Changing a minibinder against a bacterial ArsR-type protein

The target is a bacterial HTH arsR-type domain-containing protein: MPDAEGHPAVDEIELVSVLAALADPLRLEVVQKLLIEAEGAERHCTSFGLPVSKSTRSHHFKVLREAGLIKQVDRGNSRMAQLRRSDIDARFPGLLDAVATAPA

The starting binder has 79 residues: MLDFFRRQVRRLIRRVRNPRKVRRIRRISRAAIRLYRRRRRRGGGDDDDDDDDDDARSAHLLMLLFLAYIKYLAYNDDN

This is the structural model for those sequences.
């Protein structure tokens, strides 16, 4: 069962869910931007410049969170996003490397 | 897209010696095809044509991501 915020445990992360979540141009862009940051980097969810409404942005991050790709962290009135890189690498070695070089 | 995806998977499977990995790749490939078809159908939404290009792009991206991962699996040395 995922935690109360919808973050699956590492052993609950499924390949099909991860790839389905990445199969959207905006979500792929978010993950690719996080991949070029230092491991453990946190970015404000608005810093990705997604050209969508707040509710649509919230939906995209929910999909990424529930697939196990990101962890969202509350910092006061801000929500930060962090790639769950070590977890995805542990479950699916090579997947994030393939994602980093995928043409969008 | 499905014909292209199937051709690429068949080509990659010829490189794989481990029969368990072949079965894993075929299982992943079948899941990819099911998701692709669902996204193509859902994009049609029965009566909403304006979303078809976005769902087609999403379905196309889905197949490319699956193919990239299957390629990794086929070239990995766990044989």
């Amino acid at each position: 069962m995922p935690d109360a915020e919808g973050h699956p445990a590492v052993d609950e992360i499924e390949l099909v869910s991860v790839l389905a979540a990445l199969a959207d141009p905006l979500r792929l862009e978010v993950v690719q931007k996080l991949l070029i940051e230092a491991e453990g980097a946190e970015r404000h969810c608005t810093s990705f410049g997604l050209p969508v409404s707040k509710s649509t942005r919230s939906h995209h991050f929910k999909v990424l969170r529930e697939a196990g790709l990101i962890k969202q962290v509350d910092r006061g009135n801000s929500r930060m996003a962090q790639l769950r890189r070590s977890d995805i690498d542990a479950r699916f070695p090579g997947l994030l490397d393939a994602v980093a070089t995928a043409p969008a | 897209m499905l014909d292209f995806f199937r051709r690429q998977v068949r080509r990659l499977i010829r490189r794989v010696r481990n029969p368990r990995k072949v079965r894993r790749i075929r299982r992943i490939s079948r899941a990819a095809i099911r998701l692709y078809r669902r996204r193509r159908r859902r994009g049609g939404g029965d009566d909403d044509d304006d979303d078809d290009d976005d769902d087609a792009r999403s379905a196309h991206l889905l197949m490319l991501l699956f193919l990239a991962y299957i390629k990794y699996l086929a070239y990995n040395d766990d044989n």

The site is a largely nonpolar patch running from target L15 to L28, with more around target P93 to L95. The binder meets it with I28, L35 and R39 from its second helix and a face of its third, from R57 to Y72. All structures and binding outcomes here come from computation, not experiment. The starting design is the initial running best.

If L35->W + F66->L goes ahead, the running best is predicted to remain by far the better binder. The old side chains rest on target V16 and L19. The mutant cannot be placed reliably, so whether the added bulk or the lost ring matters is unclear.

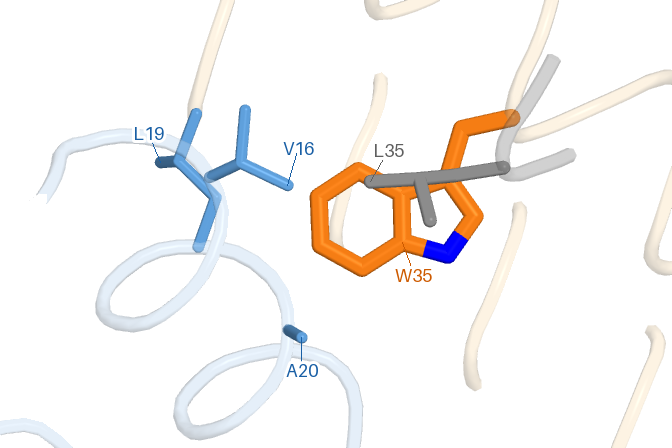
L35->W near target V16, L19 and A20, with the old side chain gray, the new one orange and target residues blue. Dashes in these pictures mark polar contacts in a single prediction; the description keeps to bonds found in a majority of the models.

According to the structural model, R57->A + L62->E + A68->K + Y69->M greatly decreases binding. The pose becomes uncertain. Putting charges beside target A23 and A98 could be costly, as could removing the ring against target L15 and L95.

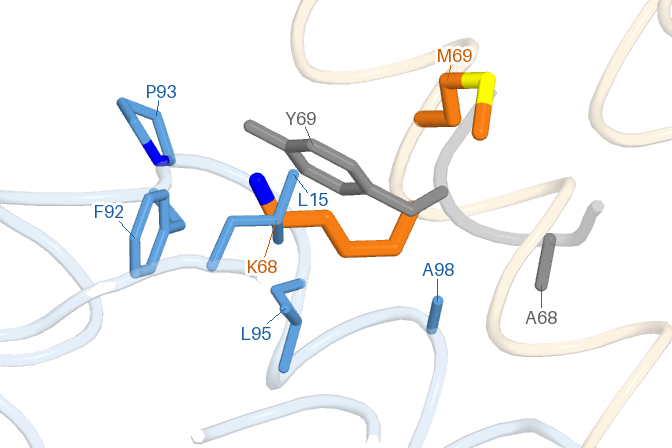
Y69->M and A68->K near target L15, L95 and A98.

Bottom line on L35->M + L65->I: much poorer predicted binding. Methionine keeps target V16 and adds A20, while isoleucine trades target A23 for L19. Binder L61 also loses target D24, so branching nearer the backbone at 65 may unsettle the helix's fit.

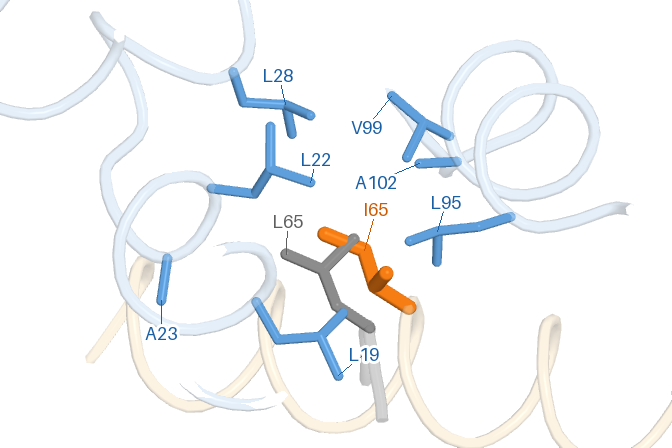
L65->I near target L19, L22 and A23.

Swapping in L61->V + Y69->F is expected to leave a far weaker binder. No dependable pose emerges. Valine shortens a side chain spanning target A23, D24, P25 and L28, and phenylalanine drops the tyrosine hydroxyl; either could matter.

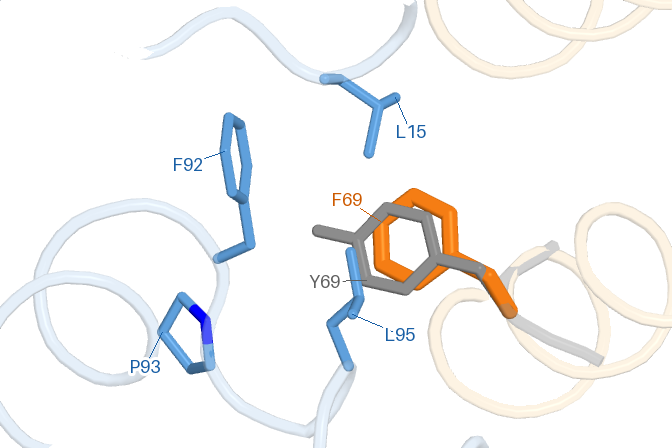
Y69->F near target L15 and L95, with the mutant laid onto the earlier design's pose.

Per the model, A68->F + Y69->V + Y72->F probably lowers affinity sharply. Again the placement is uncertain. Valine plausibly falls short of target L15 and L95, while a ring at 68 may crowd target A98.

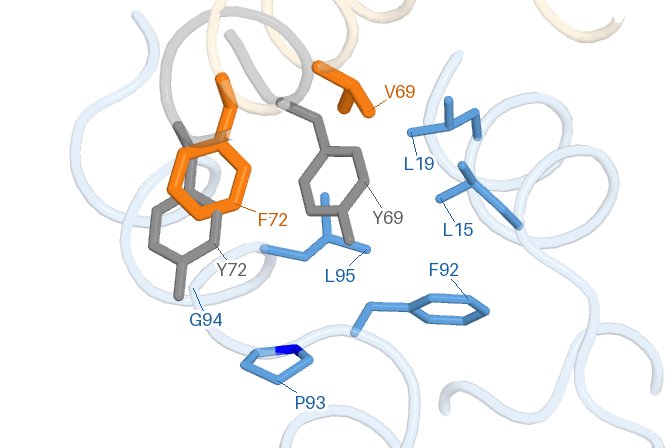
Y69->V and Y72->F near target L15, P93, G94 and L95.

If D52->G + L64->R goes ahead, the running best is predicted to be outperformed. Neither old residue has a steady contact. Arginine now hydrogen-bonds to the backbone of target P103, and glycine grazes target D24, R27 and H60. The new bond may help, as may removing an acid near target D24. This mutant becomes the running best.

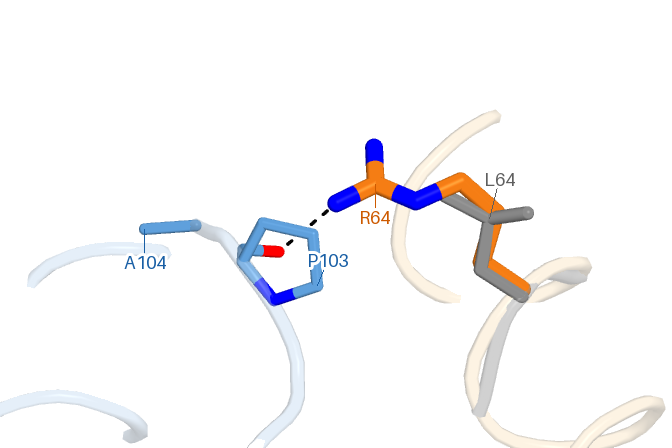
L64->R near target P103 and A104.

According to the structural model, I28->F + L65->M decreases binding substantially. The ring keeps target L15, but methionine holds only target L22, giving up A23. Binder L61 loses target A23 and D24, and gains by binder L35 and L62 apparently do not compensate.

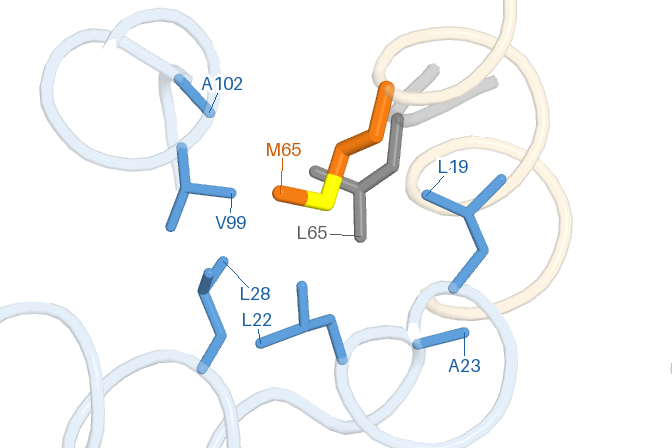
L65->M near target L22 and A23.

Bottom line on R39->E + L62->P: predicted binding is much poorer. Glutamate cannot donate arginine's hydrogen bonds to the backbone of target A20 and A23, though it removes a like charge near target R27. Proline still meets target A23 but probably strains the helix.

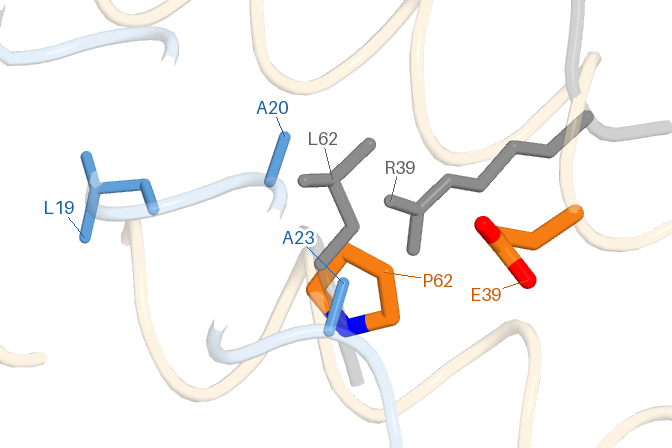
L62->P and R39->E near target A20 and A23.

Swapping in L61->V + L65->M should, by prediction, leave a much weaker binder. Valine only brushes target A23 and L28, and methionine leaves target L22 and A23 for V99. Binder R39 and R64 lose their bonds to target A23 and P103, suggesting that the two leucines seat the wider interface.

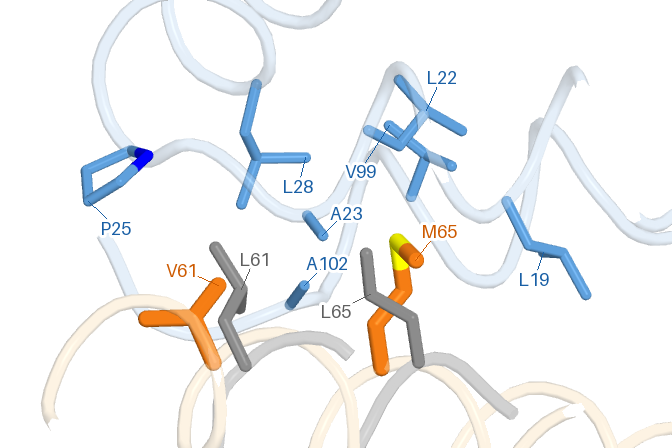
L65->M and L61->V near target L22, A23, L28 and V99.

Per the model, L35->K + R57->G + R64->Q + L65->M probably lowers affinity a great deal. There is no trustworthy pose to read. The changes put a positive charge by target V16 and replace the residues meeting target P25, P103 and L22.

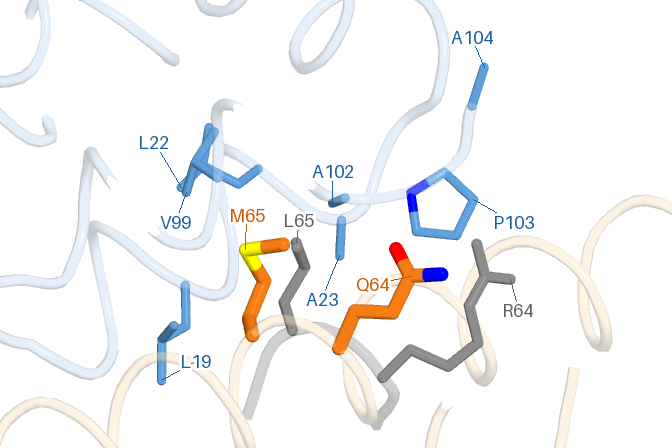
L65->M and R64->Q near target L22, A23 and P103.

If D51->E + S58->A + R64->L + Y72->Q goes ahead, the running best is expected to stay the better binder. Leucine cannot keep the hydrogen bond to target P103, a plausible cost. Glutamine moves from tyrosine's place on target P93 and G94 to A98, while contacts at binder 51 and 58 hardly change.

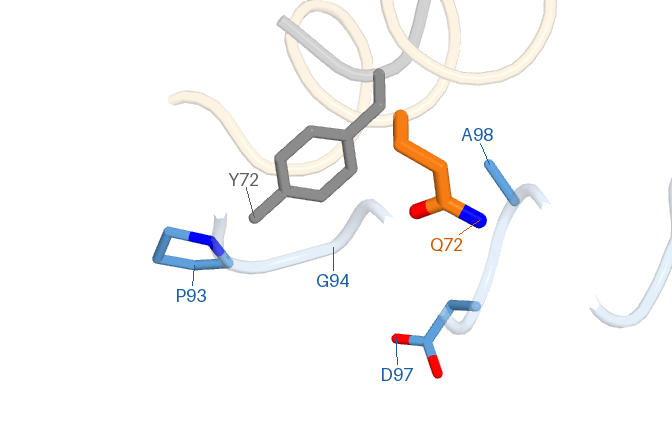
Y72->Q near target P93, G94 and A98.

According to the structural model, I28->T + R57->H + L65->A decreases binding heavily. The pose is unresolved. Threonine offers target L15 less nonpolar surface, and alanine probably leaves a gap over target L22 and A23.

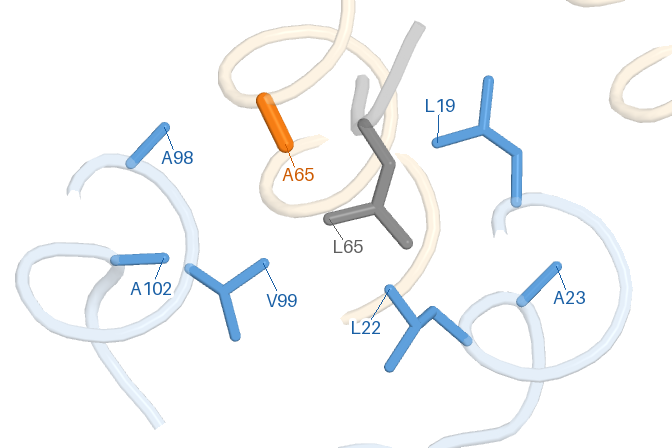
L65->A near target L22 and A23.

Bottom line on L35->E + F66->T + Y72->T: improved predicted binding. Glutamate leaves target V16 and just reaches A20, T66 keeps target L19 but loses V16, and T72 only skims target P93, G94 and A98. Binder L62 picks up target L19, but these mostly lighter contacts do not explain the gain. This is the new running best.

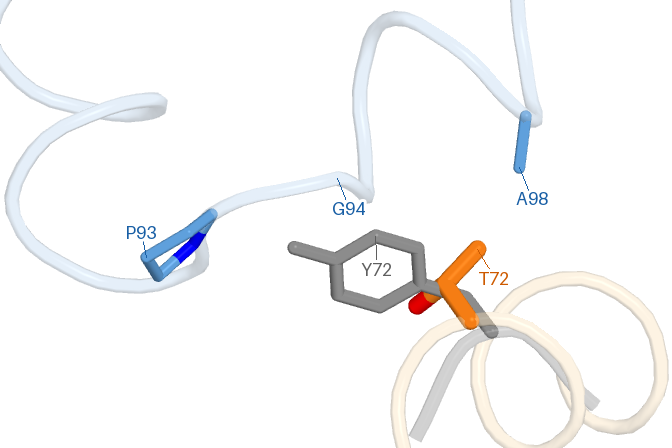
Y72->T near target P93, G94 and A98.

Swapping in K21->L + D46->S + L62->F + T72->Q is predicted to leave a stronger binder. Where leucine met target L19 and A23, phenylalanine covers V16, L19 and A20, a nonpolar surface suited to a ring. Glutamine settles against target G94, D97 and A98, and binder 21 and 46 make no steady contact. Binder E35 reaches target V16, and binder S58 bonds to the backbone of target A23 as R39 lets go of it. Fuller packing may explain the gain, and all four changes carry forward.

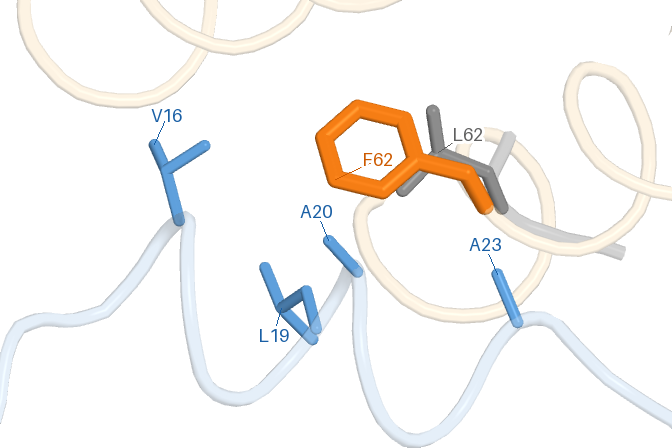
L62->F near target V16, L19, A20 and A23.

Per the model, E35->L + S58->Y + F62->W + R64->V probably lowers affinity steeply. Tryptophan covers the same target residues as phenylalanine, but binder T66 loses target L19. Tyrosine and valine trade backbone hydrogen bonds to target A23 and P103 for packing, apparently a poor exchange.

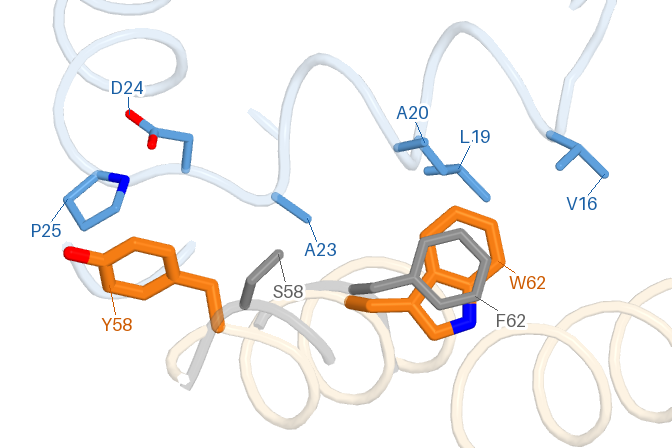
F62->W and S58->Y near target V16, L19, D24 and P25.

If I28->V + L61->F + F62->M + Q72->E goes ahead, the running best is predicted to remain far ahead. Valine keeps target L15 and F61 adds target P25 and L28, but methionine loses target V16 and binder S58 loses its bond. Glutamate sits close to target D97, where repulsion is likely.

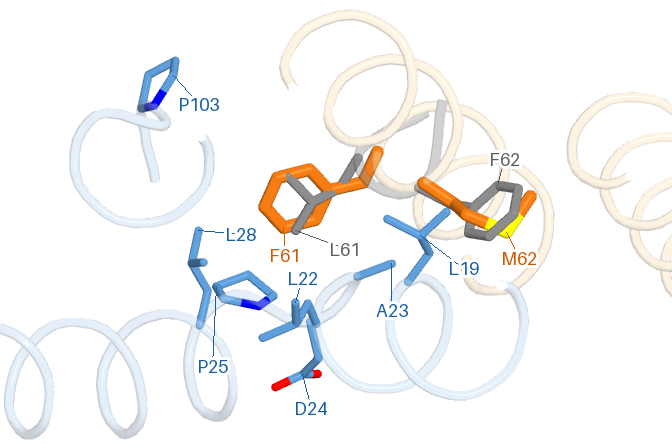
L61->F and F62->M near target L19, A23, P25 and L28.

According to the structural model, E35->L + F62->L + T66->F + A68->P decreases binding by a wide margin. Leucine at 62 gives up target V16 and A20 for A23, and binder Q72 loses target D97. Proline may also distort the helix, so this says little about the three reversions themselves.

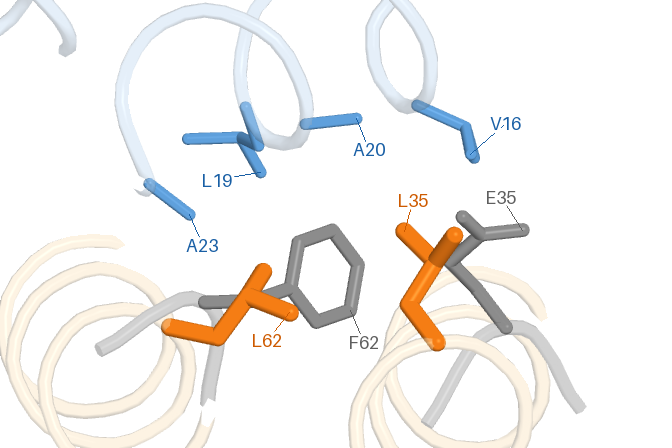
F62->L and E35->L near target V16, L19, A20 and A23.

The best design overall carries K21->L + L35->E + D46->S + D52->G + L62->F + L64->R + F66->T + Y72->Q, and is predicted to bind far better than the start, with a confidently modelled interface: MLDFFRRQVRRLIRRVRNPRLVRRIRRISRAAIREYRRRRRRGGGSDDDDDGDDDARSAHLFMRLTLAYIKQLAYNDDN

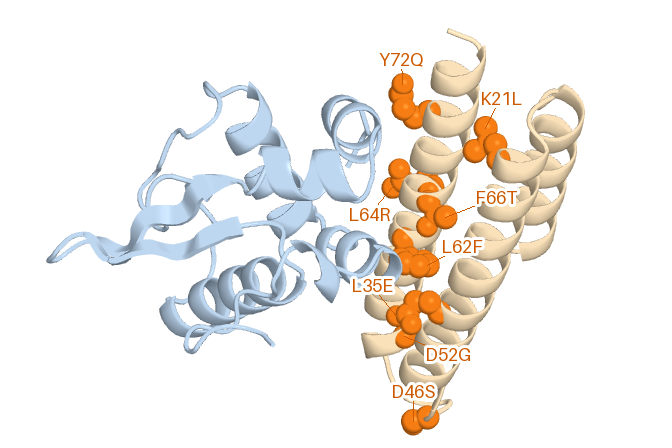
The final complex, with the target pale blue, the binder pale orange and side chains that differ from the start as orange spheres.

Every mutant combines changes, so the preferences are inferred. The predictions favor a nonpolar core of binder L61 on target A23 and D24, L65 on target L22, and I28 and Y69 on target L15, with the tyrosine also reaching target G94 and L95. Every mutant altering one of these four fares far worse, even with a similar side chain. At binder 62 they favor phenylalanine across target V16, L19 and A20.

Around that core they favor hydrogen-bond donors to the target's backbone: binder R39 to A20, S58 to A23 and R64 to P103. Binder 35 and 66 need not be hydrophobic, since glutamate and threonine serve together, and neutral glutamine at 72 suits the surface by target D97. They argue against an acid beside that aspartate, proline within the third helix, and trading the backbone bonds for extra packing.